Designing a minibinder against ribosomal protein S18-alanine N-acetyltransferase

The starting design is a helical, 64-residue minibinder that lays its second and third helices and its tail against ribosomal protein S18-alanine N-acetyltransferase from Anaerolineae. All structures and binding effects here are computed rather than measured, and may be mistaken.

Target sequence: MTQPIPFKIIPLTIEDLPAAAAIETAAYATHPPQRDYQRELNSDLAHYLALRVLFTTLYDSPSDSSLAKLVGVAGFWLLADEIHVVTIAVEPHWKGLGLGEWLFIALLEAGQAAGGQIATLEVRPSNRSALSLYRKYGFEETGRRKAYYPDNEDALILTTPPLADPAYQAFLAAQKIELRQKLSKIEIDQFL

Starting design: MTKEELIEMFDKAKANVEAGKADLDELEEVHNDIREYLDKNPDEELRELFKELIELMRGNLPRQ

Backbone model:
């Protein structure tokens, strides 16, 4: 039995696109990506997840006053058996609560369920918070692309060990338990 | 599509990438067509091209 949490992760929809673009612009502030979400949602290879918060009201109302708000987006492309992570972003107001990790684990699970055997990504060396997250989740540097970004910053290439490795799966399971406990204690109505 | 047509599509897409004109729609089209062919027609040369195509796409995905 899992503890309920006021967050849901579901596939990103066309209705989410303006909010998803706004989240990425805010999260990547100095280097926002130029992403064509409509093109990517039409791809059989691209997979996007929406992190939504489920607000409730404290008032007795016969109407459904639950609010669902998009607060994070993550995406990958599945090329052969590789999960190529292309974004993980949480709206800045919601950062620091473990939601980025929660969404990242969901991305890895979705990619593995889709046939992925490893995950890999490019990241700016200057993106220290993303590097910290990836290293915590067992990503190691496996390469480098020179002058990869529009401002000529190199990209580090980071790759997981095999996702099916029992030790890796045990690590993910332990992180999910810890994060769910943390997330179940968040007072989300203060974010209205 | 014939094998020869698929190789021509791959060569064109690769040339665009090398010219700095990578087109993800073109790359995905080549990917899907080669995959569909290989599902029905095992072919060593096309399998090697498919591996190379994956590397070309990897370097040109929309990234953070």
């Amino acid at each position: 039995m899992t503890q309920p949490i006021p967050f849901k992760i579901i596939p990103l929809t066309i209705e989410d696109l303006p909010a998803a673009a706004a989240i990425e612009t805010a999260a990547y502030a100095t280097h926002p990506p130029q992403r064509d979400y409509q093109r990517e949602l039409n791809s059989d290879l691209a997979h996007y997840l929406a992190l939504r918060v489920l607000f409730t009201t404290l008032y007795d109302s016969p109407s459904d006053s639950s609010l669902a708000k998009l607060v994070g987006v993550a995406g990958f492309w599945l090329l052969a058996d590789e999960i190529h992570v292309v974004t993980i972003a949480v709206e800045p107001h919601w950062k620091g609560l473990g939601l980025g990790e929660w969404l990242f684990i969901a991305l890895l699970e979705a990619g593995q369920a889709a046939g992925g055997q490893i995950a890999t990504l490019e990241v700016r060396p200057s993106n220290r918070s993303a590097l910290s997250l990836y290293r915590k989740y067992g990503f190691e540097e496996t390469g480098r692309r020179k002058a990869y970004y529009p401002d000529n910053e190199d990209a580090l290439i980071l790759t997981t060990p095999p996702l099916a490795d029992p030790a890796y799966q045990a690590f993910l399971a332990a992180q999910k338990i810890e994060l769910r406990q943390k997330l179940s204690k968040i007072e989300i109505d203060q974010f209205l | 599509m014939t094998k020869e047509e698929l190789i021509e599509m791959f060569d064109k897409a690769k040339a665009n990438v090398e010219a700095g004109k990578a087109d993800l729609d073109e790359l995905e089209e080549v990917h899907n067509d080669i995959r569909e062919y290989l599902d029905k027609n095992p072919d060593e040369e096309l399998r090697e091209l498919f591996k190379e195509l994956i590397e070309l796409m990897r370097g040109n995905l929309p990234r953070q």

On binder helix 2, Leu24, Asp25, Glu28 and His31 meet a target patch formed by Arg39, Ser43, Leu45 and Trp77. On helix 3, Ile54 and Met57 rest on target Leu79, while Arg58 reaches target His84 and Thr120. The tail, Leu61 to Gln64, touches target residues including Tyr28, Trp77, Glu122 and Tyr148. Every mutation is in the binder, and the starting design is the first lead.

1. Which direction does binding move with aspartate 25 to tyrosine and histidine 31 to isoleucine? Prediction: Sharply downward. In the current lead, Asp25 forms a salt bridge with target Arg39 and His31 leans on target Leu45. The variant cannot be placed reliably. Losing the charge pair may contribute, but either mutation could be responsible.

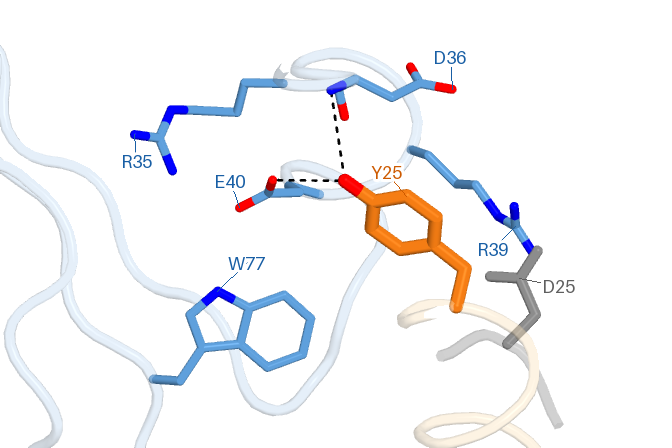
Aspartate 25 (old side chain, gray) to tyrosine (new, orange), with target residues including Arg39 and Trp77 (blue). In every panel, a dashed line is a polar contact in that particular model; some don't hold up in repeat predictions, and the text doesn't count them.

2. What do glutamate 28 to arginine and arginine 63 to glutamine do to the interaction? Prediction: They loosen it greatly. Glu28 hydrogen-bonds to target Ser43 and the Asp44 backbone, and binder Arg63 pairs with target Glu122. No dependable pose emerges, perhaps because a positive charge at 28 is unwelcome near target Arg39.

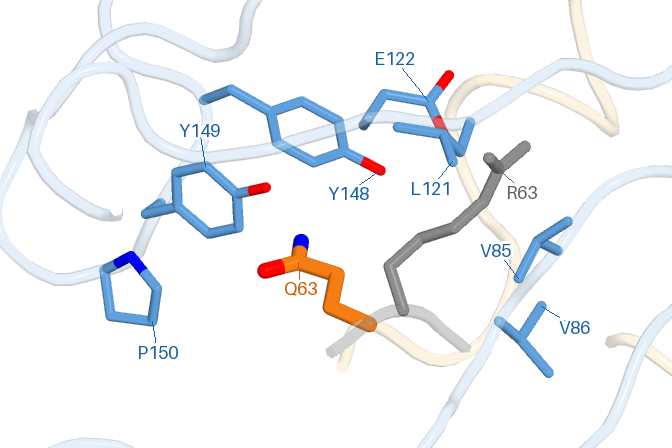
Arginine 63 to glutamine, with target Val86, Glu122 and Tyr148.

3. Is arginine 47 to glutamate with arginine 63 to tyrosine affinity-enhancing, affinity-reducing or affinity-neutral? Prediction: Affinity-neutral. Position 47 makes no lasting contact either way. Tyr63 trades the salt bridge for packing against target Tyr148, Tyr149 and Pro150, which may also offset binder Arg58 slipping off target His84 and Thr120. The current lead stays.

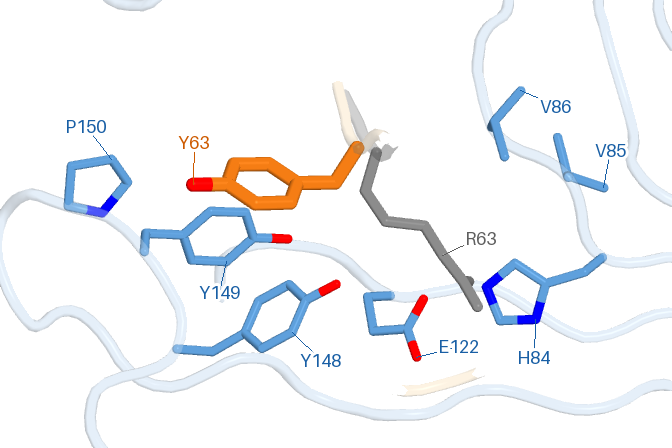
Arginine 63 to tyrosine, with target Tyr148, Tyr149 and Pro150.

4. Would leucine 24 to arginine and proline 62 to tyrosine make binding worse or better? Prediction: Far worse. Leu24 lies against target Trp77, and the backbone of binder Pro62 hydrogen-bonds to target Arg35. The variant has no trustworthy pose; added charge near target Arg39 and a more flexible tail are both plausible causes.

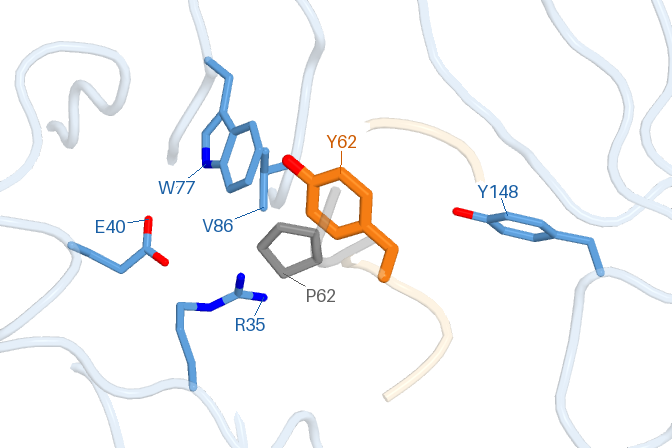
Proline 62 to tyrosine, with target Arg35 and Trp77.

5. Do arginine 58 to asparagine and arginine 63 to aspartate favour binding or disfavour it? Prediction: They strongly disfavour it. The arginines engage target His84, Thr120 and Glu122, and without them the binder's placement is uncertain. Exchanging two positive charges for a negative one probably suits this acidic spot poorly.

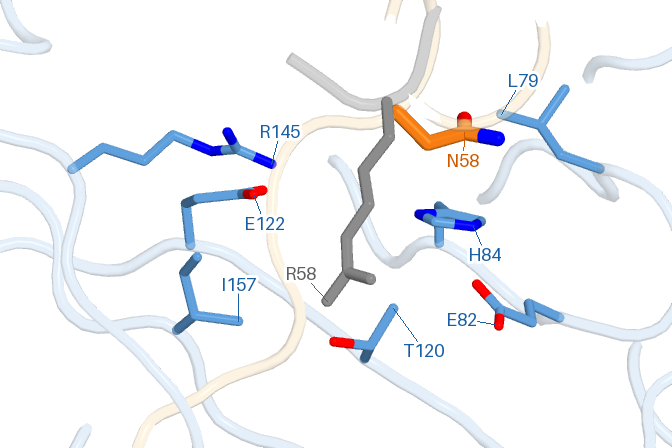
Arginine 58 to asparagine, overlaid on the earlier design's pose, with target His84, Thr120 and Glu122.

6. At best estimate, do aspartate 25 to alanine and arginine 63 to glutamate strengthen, weaken or preserve binding? Prediction: They weaken it. The salt bridges to target Arg39 and Glu122 both disappear. Glu63 finds target Arg35 and Tyr149, and binder His31 and Phe50 gain contacts around target Ala80, apparently too little compensation.

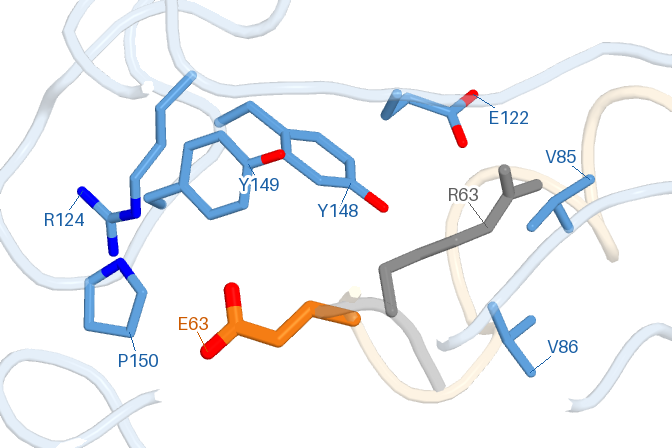
Arginine 63 to glutamate, with target Glu122 and Tyr149.

7. Which way does binding move with arginine 35 to lysine and glycine 59 to isoleucine? Prediction: Upward, and this becomes the current lead. On helix 2, Lys35 reaches target Ala80, where the arginine had no stable contact. Binder His31 gains target Leu79 and a hydrogen bond to the Ala80 backbone, and binder Phe50 also meets Ala80. Like the glycine, Ile59 only grazes target Arg145 and Tyr148, so any benefit may come from steadying helix 3.

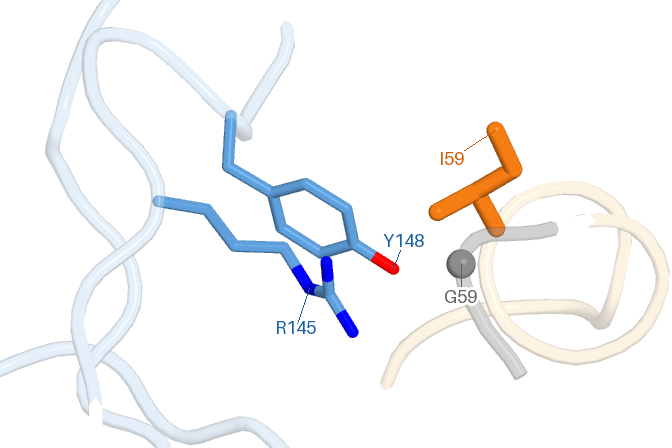
Glycine 59 to isoleucine, with target Arg145 and Tyr148.

8. What do glutamate 28 to aspartate and glutamine 64 to lysine do to the interaction? Prediction: They loosen it. The shorter Asp28 keeps its hydrogen bond to target Ser43 but loses the current lead's links to target Arg39 and Asp44. Lys64 adds packing yet gives up a hydrogen bond to target Tyr134. The polar losses seem to outweigh the gains.

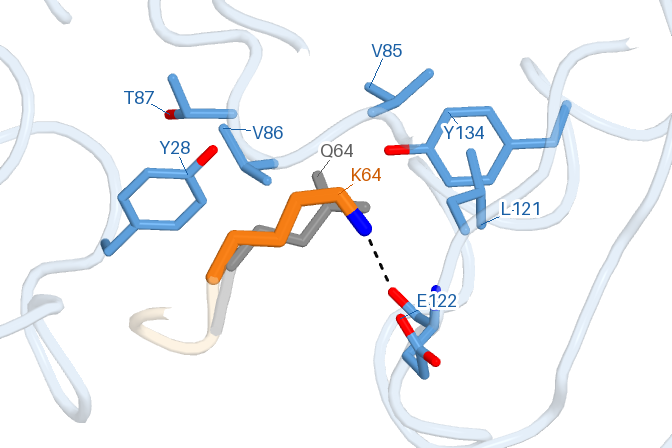
Glutamine 64 to lysine, with target Tyr28, Val86 and Tyr134.

9. Is arginine 47 to glutamate with isoleucine 59 to glycine affinity-enhancing, affinity-reducing or affinity-neutral? Prediction: Affinity-reducing. Neither position changes its own contacts, but binder His31 and Lys35 let go of target Ala80. Since Glu47 is tolerated in step 3, suspicion falls on glycine, which tends to destabilise helices.

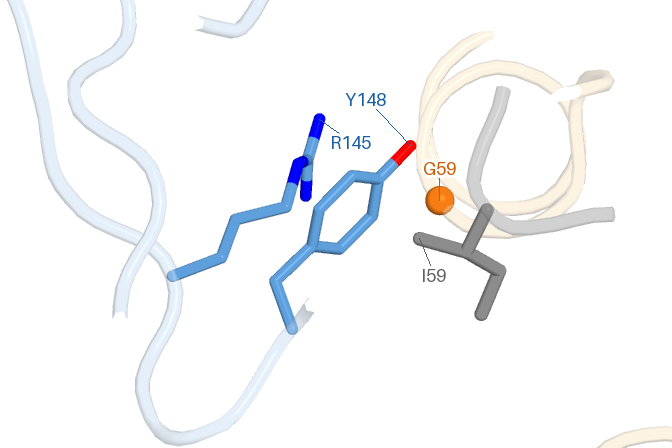
Isoleucine 59 to glycine, with target Arg145 and Tyr148.

10. Would leucine 24 to serine make binding worse or better? Prediction: Neither, so the current lead stands. Ser24 loses target Trp77 and only brushes target Arg39. Binder Glu28 now lies against Trp77, possibly covering for the missing leucine.

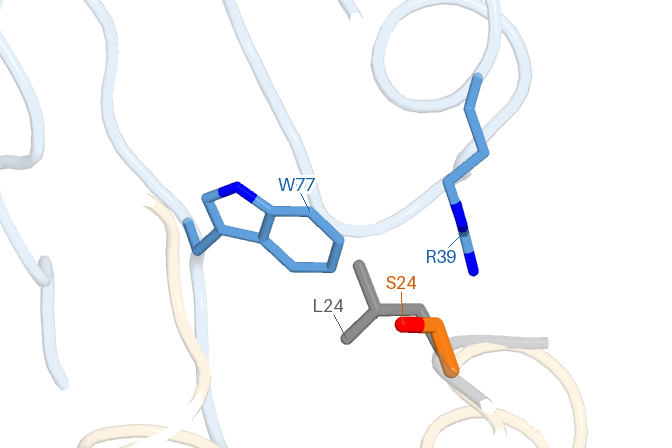
Leucine 24 to serine, with target Arg39 and Trp77.

11. Does isoleucine 59 to proline favour binding or disfavour it? Prediction: It disfavours it. Pro59 sits more snugly against target Arg145, but binder Lys35, Arg58 and Pro62 all lose packing. Proline cannot donate a backbone hydrogen bond and may distort the end of helix 3.

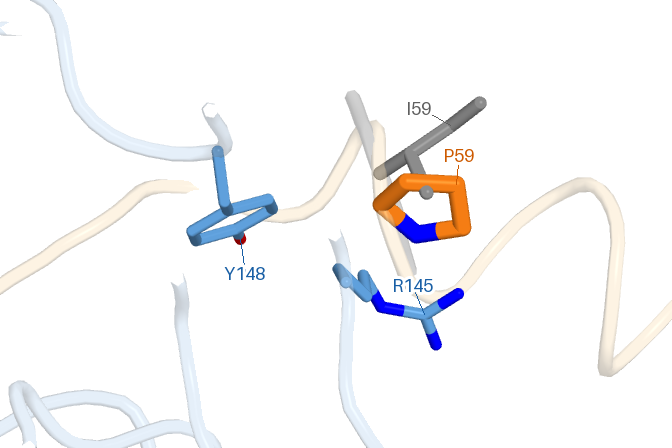
Isoleucine 59 to proline, with target Arg145 and Tyr148.

12. Do phenylalanine 50 to tyrosine and arginine 63 to proline strengthen, weaken or preserve binding? Prediction: They preserve it, by this estimate. Tyr50 eases away from target Ala80. Pro63 loses the arginine's hydrogen bonds to target Tyr148 but still rests against it and neighbouring Tyr149. A new salt bridge from binder Arg58 to target Glu82 may compensate. Neither mutation is kept.

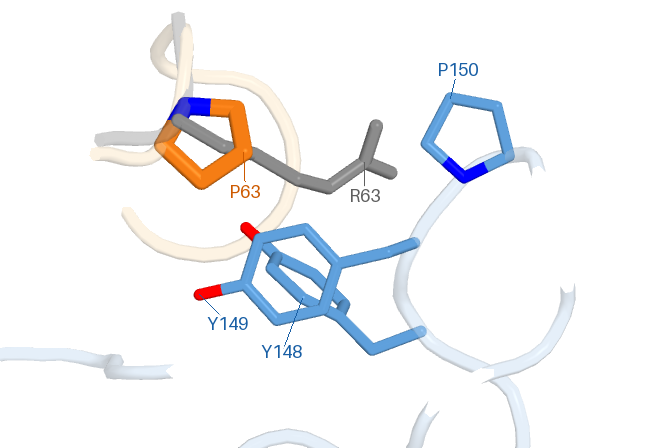
Arginine 63 to proline, with target Tyr148 and Tyr149.

13. Which direction does binding move with isoleucine 54 to valine and arginine 63 to lysine? Prediction: Upward, and both join the current lead. Val54 keeps the hydrophobic contact with target Leu79, while Lys63 lies against target Tyr148 without the arginine's hydrogen bonds. The contacts do not explain the gain.

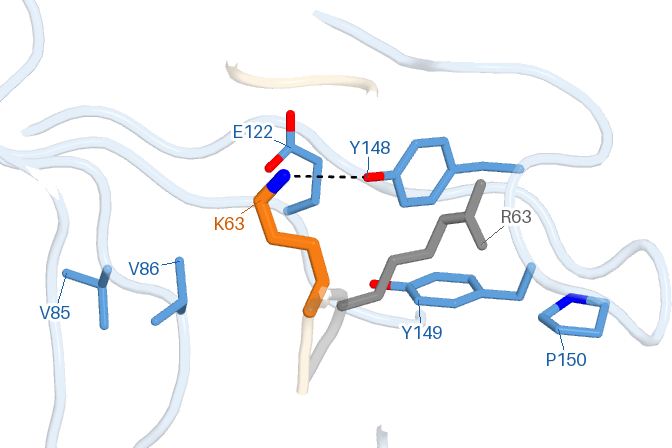
Arginine 63 to lysine, with target Glu122 and Tyr148.

14. What do arginine 58 to alanine and leucine 61 to phenylalanine do to the interaction? Prediction: They loosen it. Ala58 can keep neither the salt bridge to target Glu122 nor the hydrogen bond to target Thr120, and scarcely reaches target His84. Phe61 retains target Trp77 but loses target Val86. Either mutation could matter.

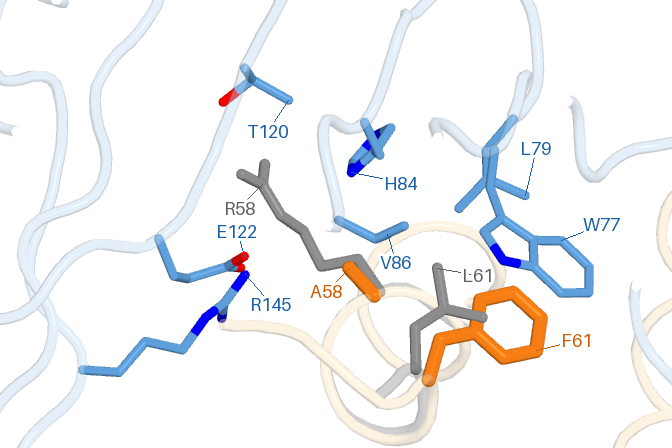
Arginine 58 to alanine and leucine 61 to phenylalanine, with target Trp77, His84, Val86 and Glu122.

15. Is histidine 31 to leucine with arginine 58 to asparagine affinity-enhancing, affinity-reducing or affinity-neutral? Prediction: Affinity-reducing. Leu31 loses the hydrogen bond to target Ala80 and only skims target Leu45 and Leu79. Asn58 hydrogen-bonds to target His84 and Glu122 but, being neutral, cannot replace the salt bridge.

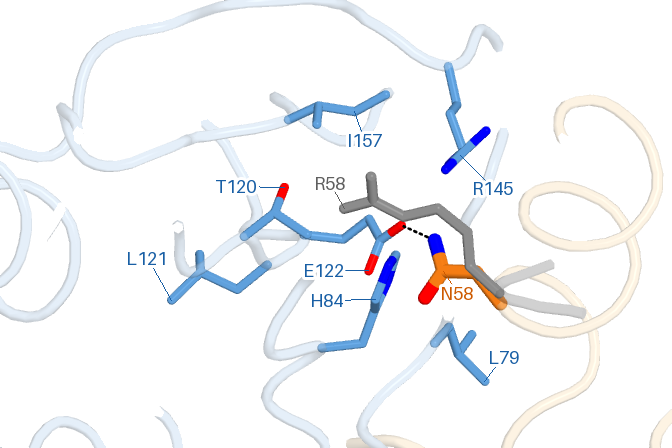
Arginine 58 to asparagine, with target His84 and Glu122.

16. Would histidine 31 to phenylalanine and methionine 57 to lysine make binding worse or better? Prediction: Far worse. Both original residues cover target Leu79, and the variant settles into no convincing pose. Phenylalanine lacks histidine's hydrogen-bonding groups, and lysine brings charge to a hydrophobic patch, so both may hurt.

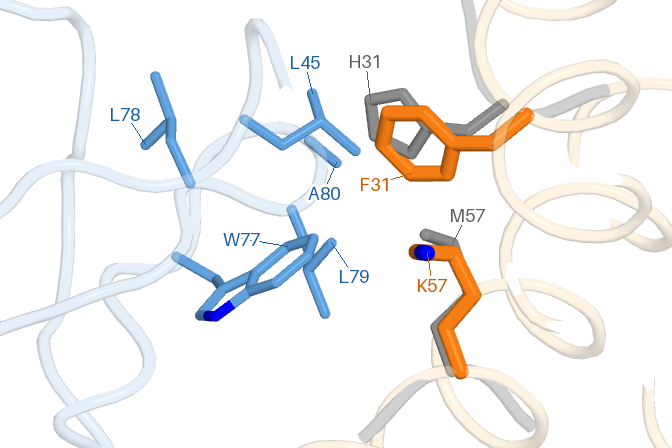
Histidine 31 to phenylalanine and methionine 57 to lysine, with target Leu45, Leu79 and Ala80.

17. Does arginine 58 to lysine favour binding or disfavour it? Prediction: It favours it, and the mutation is kept. Lys58 stays against target His84 but exchanges target Thr120 and Glu122 for a salt bridge with target Glu82, while its backbone hydrogen-bonds to target Tyr148. The slimmer cation may fit better, although target Arg145 remains close.

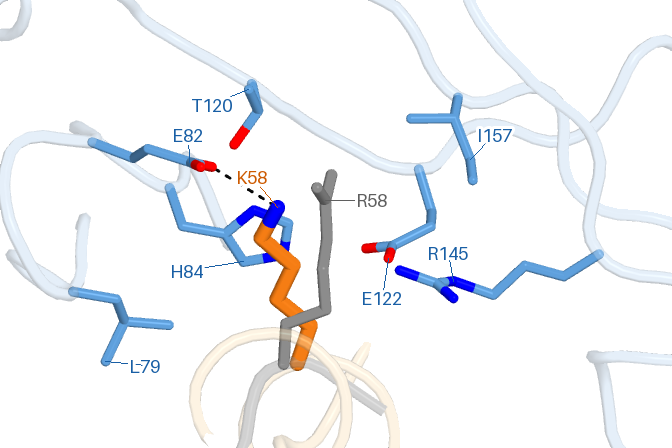
Arginine 58 to lysine, with target Glu82, His84 and Arg145.

The best design comes from step 17 and is predicted to bind far better than the start. It carries lysines at 35, 58 and 63, valine at 54 and isoleucine at 59.

Final design: MTKEELIEMFDKAKANVEAGKADLDELEEVHNDIKEYLDKNPDEELRELFKELVELMKINLPKQ

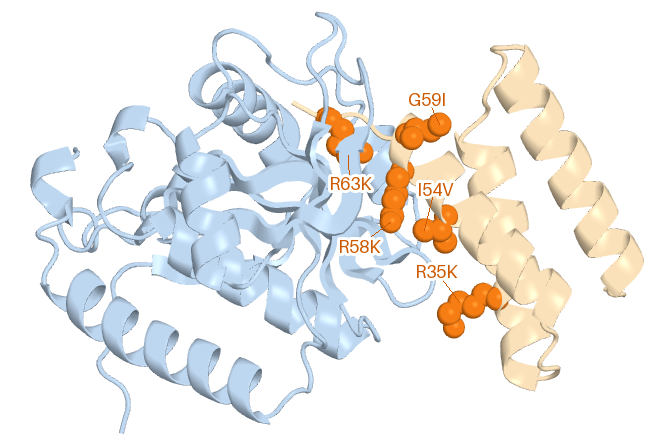
The final complex, with the target pale blue, the binder pale orange and side chains that differ from the start as orange spheres.

On helix 2, the predictions favour Asp25 and the long acid Glu28 facing target Arg39, and His31 bridging target Leu45, Leu79 and Ala80. They favour hydrophobic side chains at 54, 57 and 61 over target Leu79 and Trp77, and a positive charge at 58, preferably lysine, near target Glu82 and His84. Isoleucine suits 59, and lysine at 63 pairs with target Glu122 in the final design, though that position also tolerates tyrosine or proline. They disfavour proline or glycine at 59, acids at 63, short neutral residues at 58 and purely hydrophobic ones at 31. Apart from lysine at 58 and proline at 59, these preferences are inferred from contacts and paired mutations, so they are less certain.